Biochemist: The target is a UspA domain-containing protein from Coriobacteriaceae, possibly just one domain of it.

Target sequence: MLFKNVLVPYDESEHAAAALHLTIDLVGDDPEATIRVVTVVSNDIMPPSALSAAVAFDTSPVSYENYEALLSHIAERSDRELHDDVAGLLGKDMQVIHAKLVIETRLAGSPVEGITNYAMDHRCDLIVMGRRGLGALRGMLGSVSYGVLRSADIPVLTVK

Starting minibinder sequence: MSDKEEELELGKKFLISLIENNKKISLEEAEEIAKSFLKLIGMPDFSSFLEEVREIKKKINSQ

Predicted complex (target, then binder):
Amino acid sequence: MLFKNVLVPYDESEHAAAALHLTIDLVGDDPEATIRVVTVVSNDIMPPSALSAAVAFDTSPVSYENYEALLSHIAERSDRELHDDVAGLLGKDMQVIHAKLVIETRLAGSPVEGITNYAMDHRCDLIVMGRRGLGALRGMLGSVSYGVLRSADIPVLTVK
Amino acid sequence: MSDKEEELELGKKFLISLIENNKKISLEEAEEIAKSFLKLIGMPDFSSFLEEVREIKKKINSQ
């Protein structure tokens, strides 16, 4: 198969579901392929007005440990919710997919950053994503898909 | 304890520690950080948490 390591960004939209189904059609029968269903959760809690103060107070070991514990809990909850969503979406098809299915959360400053850095870190060879996500007007290219198309160094397949 | 209650407890510990170790943070900045945290855990309208953070900051400012 041409593609072996495919990233599917997921945001619960019907376009993201269509992207996942298309990816399964493309590589789902290949046991050497990996399909990565990833939700990006933004972890940017520092408003721009506090950025200089954030540099000043990012040194406390106790503050850092508490923040890491918070983020770890959010990621674990997001992983459980994402697994349930994908299982509900695929139903019986999960049992017949031969490709490796990876379902996980990525914490990042923005969806575009999370998607593009995940693809690089895991050496993905294709991104398959919805042309638009939740809230985008019909017929318009979503801001996340536009940003990914501009930034990614690998092929991007957008699904209508 | 629900996921939301646990995340509130963890976030409260983080914010108290942050404010105690960084007294230069303004009251307005502490409130903005608390609002961003509430959005992150899906509770953007949980105003009693914001009041608690404001009171903690005021106490620290009076020390």

Structural biologist: All the structures and binding outcomes here are computed, and none has been measured.

Biochemist: How should the binder mutant Lys4Arg/Glu7Pro/Asn22Glu/Ile33Val rank against the starting design?

Structural biologist: Below it, in predicted binding, and with no reliable pose. In the original, Glu7 on the binder's first helix forms a salt bridge with target Arg77 and a hydrogen bond to target His73. Proline can do neither and tends to disrupt helices, making it a suspect among the four mutations.

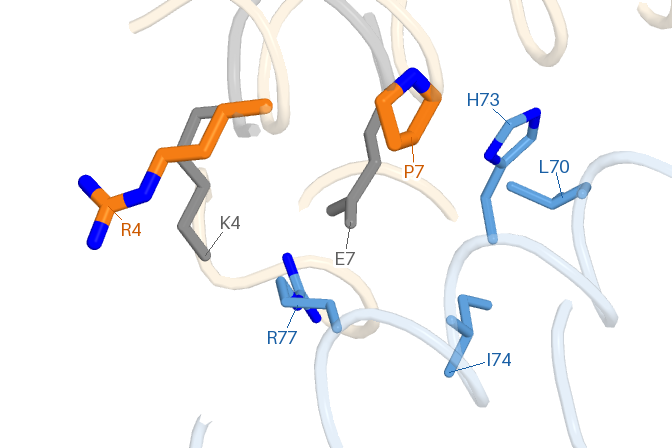
Glu7Pro and Lys4Arg near target Leu70, His73, Ile74 and Arg77, with old side chains gray, new ones orange and target residues blue. Only one of the repeated predictions is pictured each time, with dashes for its possible hydrogen bonds; some don't hold up in repeat predictions, and the text doesn't count them.

Biochemist: Does Lys24Ser impair binding?

Structural biologist: No, predicted binding improves greatly, and this becomes the working design. Neither side chain at this loop position contacts the target consistently. Binder Leu18 gains target Ala56, while binder Leu40 loses target Ile45. The effect may be indirect, since these contacts hardly explain it.

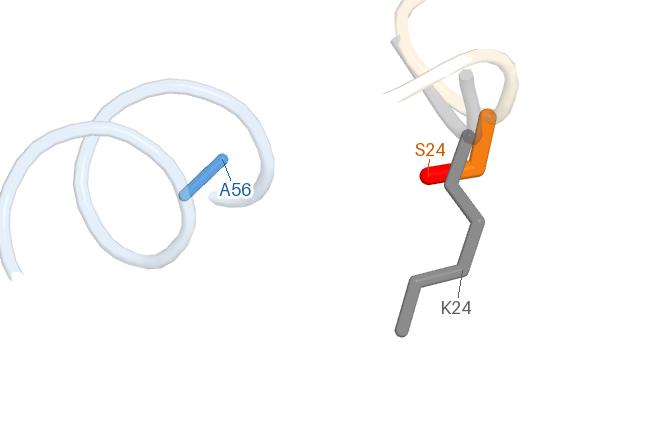
Lys24Ser, shown with target Ala56.

Biochemist: Does Lys13Leu compromise recognition of the target?

Structural biologist: Yes, severely, the prediction says. Yet this first-helix residue keeps its backbone hydrogen bond to target Asn66, and binder Leu40 regains target Ile45. The contacts offer no clear reason for the drop.

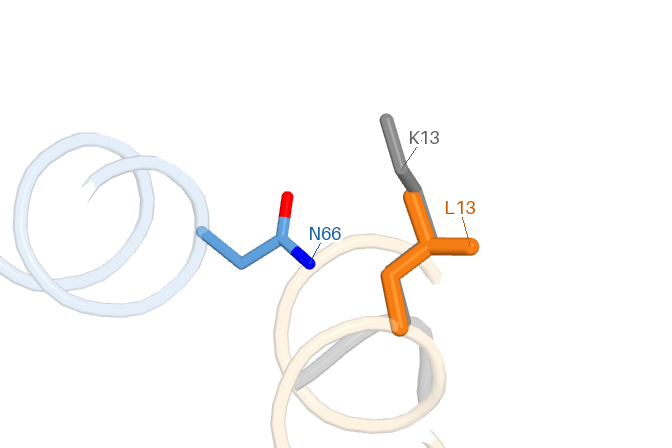
Lys13Leu, shown with target Asn66.

Biochemist: Consider Glu6Ile/Glu29Asp/Ser36Asn/Leu40Met. Does it raise, lower or preserve binding?

Structural biologist: It raises predicted binding, so all four carry forward. On the second helix, Leu40 touched only target Ile74, whereas the longer, flexible Met40 also reaches Ser42, Asn43, Ile45 and Leu71. Asn36 adds a hydrogen bond to the backbone of target Ile45. Asp29 trades a hydrogen bond with target Ser52 for bonds to Ser49 and the Ala50 backbone. Ile6 still rests against target His73 but loses its hydrogen bond. A closer fit along the second helix may explain the gain, though no one mutation can claim it.

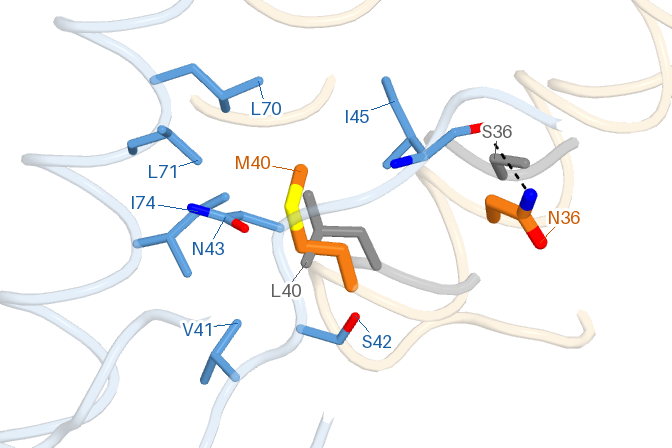
Leu40Met and Ser36Asn, shown with target Ser42, Asn43, Ile45, Leu71 and Ile74.

Biochemist: Does Asp29Phe outperform the working design?

Structural biologist: No, they are predicted to perform alike, so Asp29 stays. The ring loses the aspartate's hydrogen bonds but lies against target Pro47, Ser49 and Ala50, while binder Glu32 picks up a bond to Ser49. This target loop seems to accept packing in place of polar contacts.

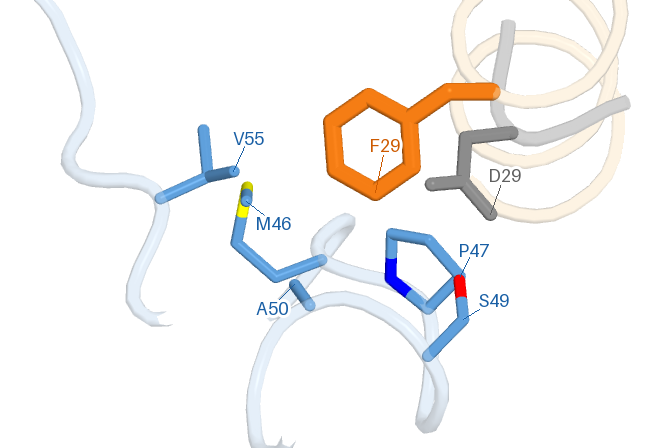
Asp29Phe, shown with target Pro47, Ser49 and Ala50.

Biochemist: If the binder carried Glu7Asp/Leu18Met, would binding get stronger?

Structural biologist: No, it is expected to weaken sharply. Asp7 keeps the salt bridge to target Arg77 and the hydrogen bond to His73, but no longer packs against target Leu70, His73 or Ile74. Met18 touches target Met46 just as leucine did. That suggests glutamate's extra carbon matters along with its charge, although Met18 may share the blame.

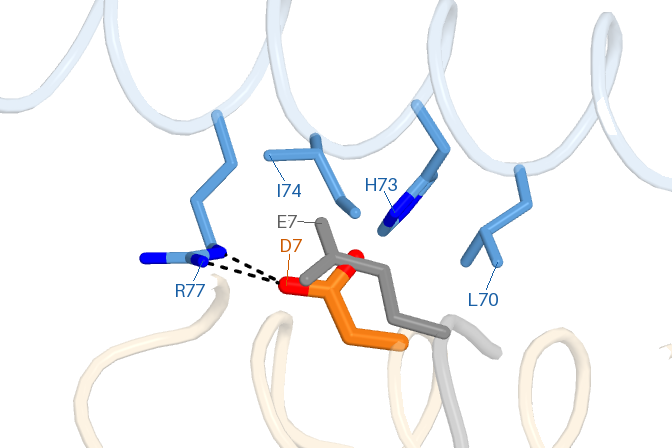
Glu7Asp, shown with target Leu70, His73, Ile74 and Arg77.

Biochemist: Where should Ile41Tyr rank against the working design?

Structural biologist: Far below it, by prediction. Ile41, on the second helix, sits against target Ile74, while tyrosine only grazes Leu70, Ile74 and Arg77. Binder Asn36 also loses its hydrogen bond to target Ile45, and binder Asp29 loses target Pro47. The bulky ring probably fits poorly and shifts the helix.

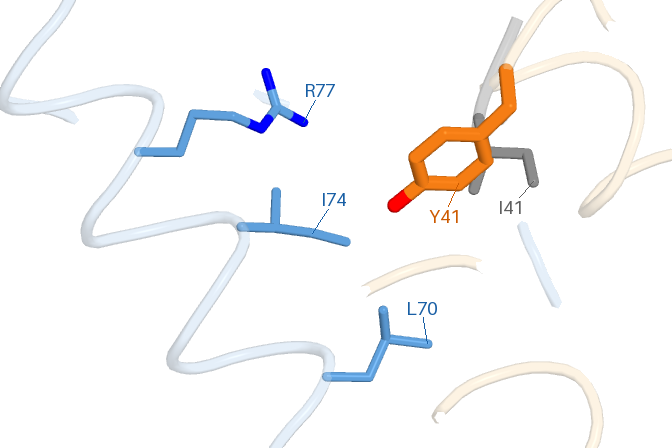
Ile41Tyr, with the old binder laid onto the new pose, beside target Leu70, Ile74 and Arg77.

Biochemist: Does Phe14Val/Asn22Ser impair binding?

Structural biologist: No, predicted binding is left intact, without a gain to carry forward. Phe14 on the first helix touches target Ile45 and Tyr67. Valine keeps Tyr67 and exchanges Ile45 for Phe57 and Asn66, while loop residue 22 moves from target Ala54 to Ala53. In this pairing, a smaller hydrophobic side chain seems enough.

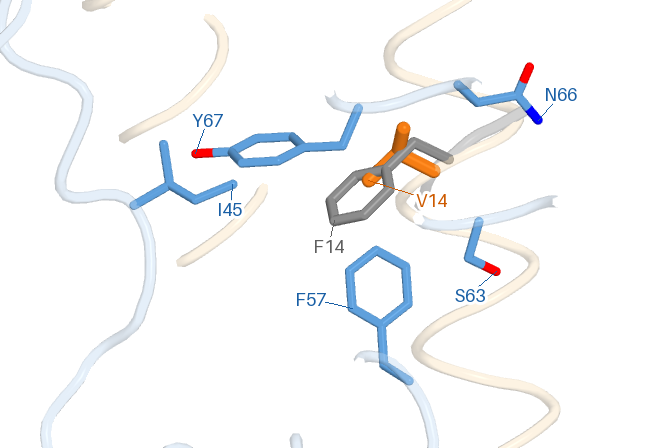
Phe14Val, shown with target Ile45, Phe57, Asn66 and Tyr67.

Biochemist: Does Ile6Arg/Leu10Ile/Asn22Gln/Asp29Ser compromise recognition?

Structural biologist: Yes, modelled recognition suffers badly. Arg6 hardly reaches target His73, where isoleucine packed. Ser29 keeps a hydrogen bond to target Ser49 but loses Pro47 and Ala50. Ile10 retains target Leu70, and Gln22 shifts to target Ala53. Since phenylalanine is tolerated at 29, lost packing is a likelier cause than lost charge, but the four effects cannot be separated.

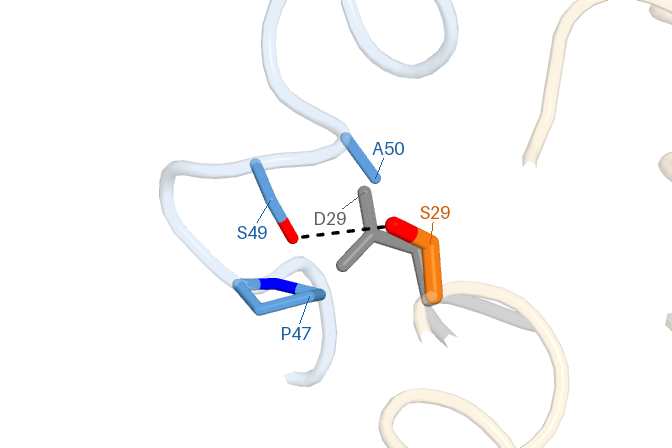
Asp29Ser, shown with target Pro47, Ser49 and Ala50.

Biochemist: Take Asn21Glu/Phe37Leu. Is binding raised, lowered or preserved?

Structural biologist: Raised, according to the prediction, and both join the working design. Asn21 only brushed target Ser60 and Ser63, whereas the longer glutamate hydrogen-bonds to Ser60. On the second helix, Leu37 touches target Ile45 instead of Leu70, which binder Met40 now covers. Either the hydrogen bond or the repacking could be responsible.

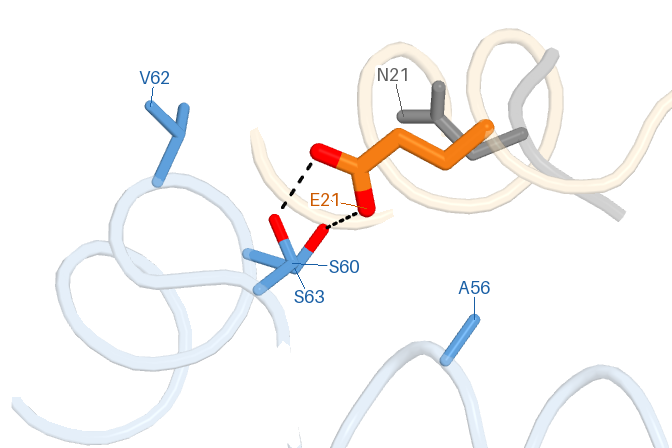
Asn21Glu, shown with target Ser60 and Ser63.

Biochemist: Does Glu7Trp/Asn22Val beat the working design at binding?

Structural biologist: No, it is predicted to fall far short. Tryptophan covers the same target residues as glutamate, Leu70, His73, Ile74 and Arg77, but loses the hydrogen bond and salt bridge. Binder Asp3 picks up a bridge to Arg77, and Val22 gains packing against target Ala53, Ala54 and Phe57. Neither rescues it, which suggests position 7 needs its polar contacts, though Val22 is not cleared.

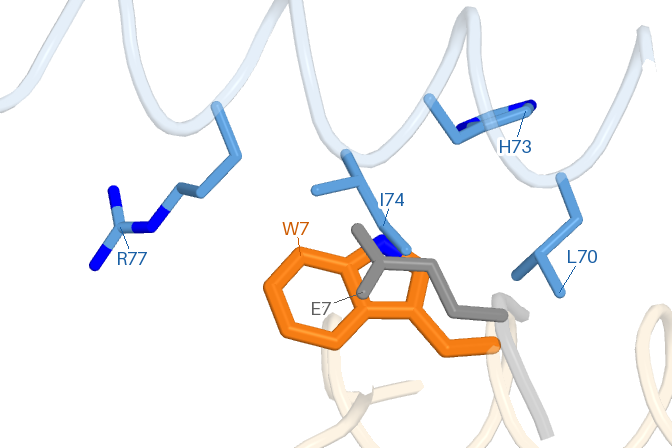
Glu7Trp, shown with target Leu70, His73, Ile74 and Arg77.

Biochemist: With Phe14Leu/Glu21Ile/Glu32Ala/Ile41Tyr, would binding strengthen?

Structural biologist: No, the prediction is far weaker, and the pose is too uncertain to read contacts from. In the working design, Phe14 nestles among target Ile45, Met46, Phe57, Ser63 and Tyr67. Glu21 bonds to target Ser60, Glu32 touches target Pro47, and Ile41 meets target Leu70. Tyr41 is suspect, having done badly alone, but the others may contribute.

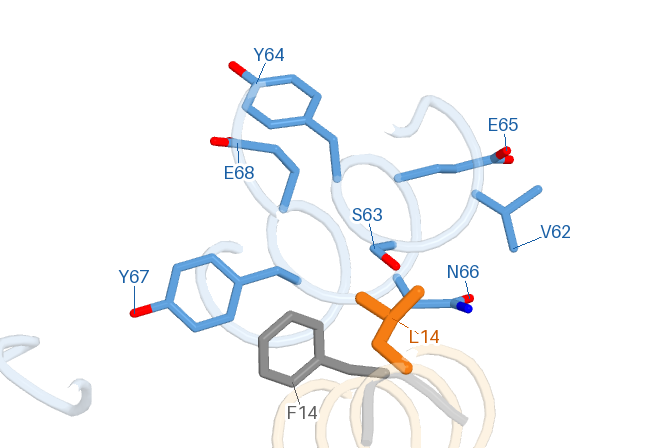
Phe14Leu, with the mutant laid onto the earlier design's pose, beside target Ser63, Asn66 and Tyr67.

Biochemist: How should Ser2Thr/Ile25Leu/Lys35Arg/Ser47Thr rank?

Structural biologist: Level with the working design in predicted binding, so none is kept. Binder positions 2, 35 and 47 have no lasting target contact before or after. Loop residue 25 exchanges target Ala53 for Ala50. These conservative swaps apparently change little.

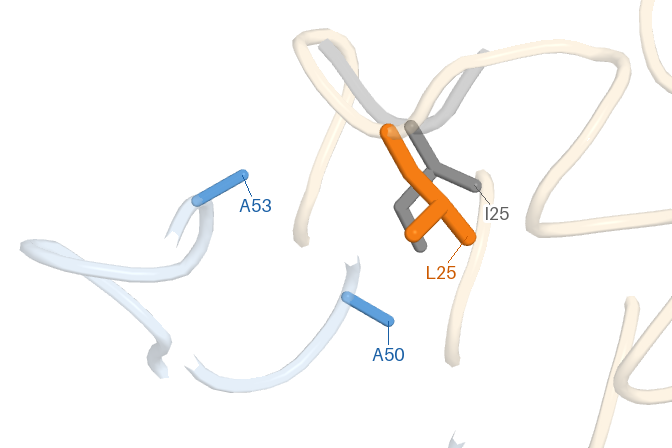
Ile25Leu, shown with target Ala50 and Ala53.

Biochemist: Does Lys13Leu/Pro44Lys impair binding?

Structural biologist: No, computed binding holds about steady, and the working design stands. Lys13 rests against target Asn66, which leucine only skims, and binder loop position 44 has no consistent contact either way. Lys13Leu alone was very costly earlier, so its effect seems to depend on context, whether Lys44 or the mutations adopted since.

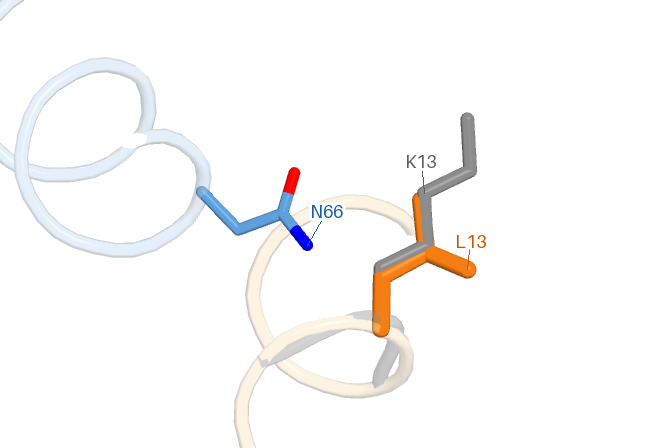
Lys13Leu, shown with target Asn66.

Biochemist: Does Ser24Pro/Asn36Arg compromise recognition?

Structural biologist: No, predicted recognition is essentially unaffected, and neither is adopted. Arg36 gives up the hydrogen bond to target Ile45's backbone but stays against that residue, reaches Pro47 and forms a salt bridge with target Asp44. Pro24 touches target Phe57, where serine only grazed Ser52, while binder Glu21 loses its bond to target Ser60. Gains and losses may cancel.

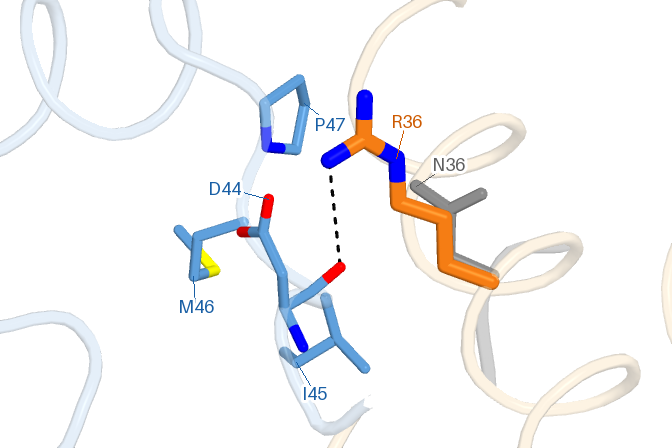
Asn36Arg, shown with target Asp44, Ile45 and Pro47.

Biochemist: Consider Phe14Pro. Does it raise, lower or preserve binding?

Structural biologist: It lowers predicted binding drastically. Of phenylalanine's target partners, proline keeps only Tyr67. Binder Ser17 also loses target Ser63, and binder Leu18 loses target Ala53. Since valine was tolerated in an earlier pair, smaller size alone is an unlikely explanation. Proline lacks a backbone amide hydrogen and probably distorts the helix.

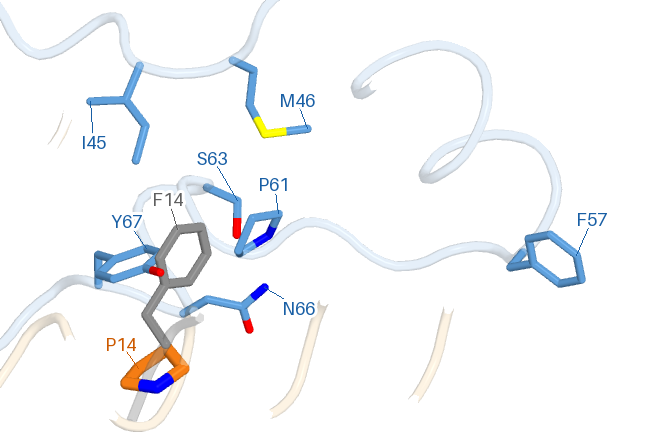
Phe14Pro, shown with target Ile45, Met46, Phe57, Ser63 and Tyr67.

Biochemist: Which design is best overall?

Structural biologist: The one carrying Glu6Ile/Asn21Glu/Lys24Ser/Glu29Asp/Ser36Asn/Phe37Leu/Leu40Met. It is predicted to bind far better than the start, with a confidently modelled interface.

Its sequence: MSDKEIELELGKKFLISLIEENKSISLEDAEEIAKNLLKMIGMPDFSSFLEEVREIKKKINSQ

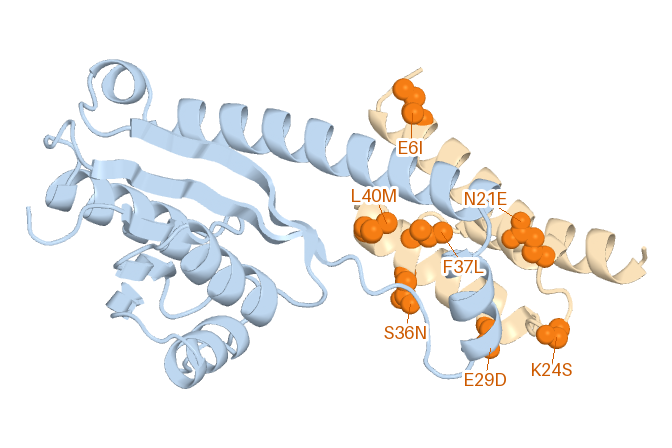
The whole final complex, with the target pale blue, the binder pale orange and side chains that differ from the start as orange spheres.

Biochemist: What does this target want from a binder?

Structural biologist: The predictions favor two helices with hydrophobic centers and polar edges. On the first, Glu7 appears to supply both charge and reach toward target His73 and Arg77, with Asp3 pairing with target Arg80. Ile6 lies against target His73 and Leu10 against target Leu70. Position 14 suits a hydrophobic residue compatible with a helix, which joins Leu18 against target Met46 and Phe57. Glu21 reaches target Ser60, though that bond seems dispensable.

On the second helix, they favor aliphatic residues at 33, 37 and 41 and a flexible methionine at 40, covering target Ile45, Met46, Pro47, Leu70 and Ile74. Positions 29 and 36 accept varied chemistry, with the tolerated residues staying against the target loop from Ile45 to Ala50. In the binder's connecting loop, serine is preferred to lysine at 24, for unclear reasons.

They argue against proline at 14 and tyrosine at 41, and make leucine at 13 a risk that depends on context. They also discourage replacing Glu7, although every such replacement came with other mutations.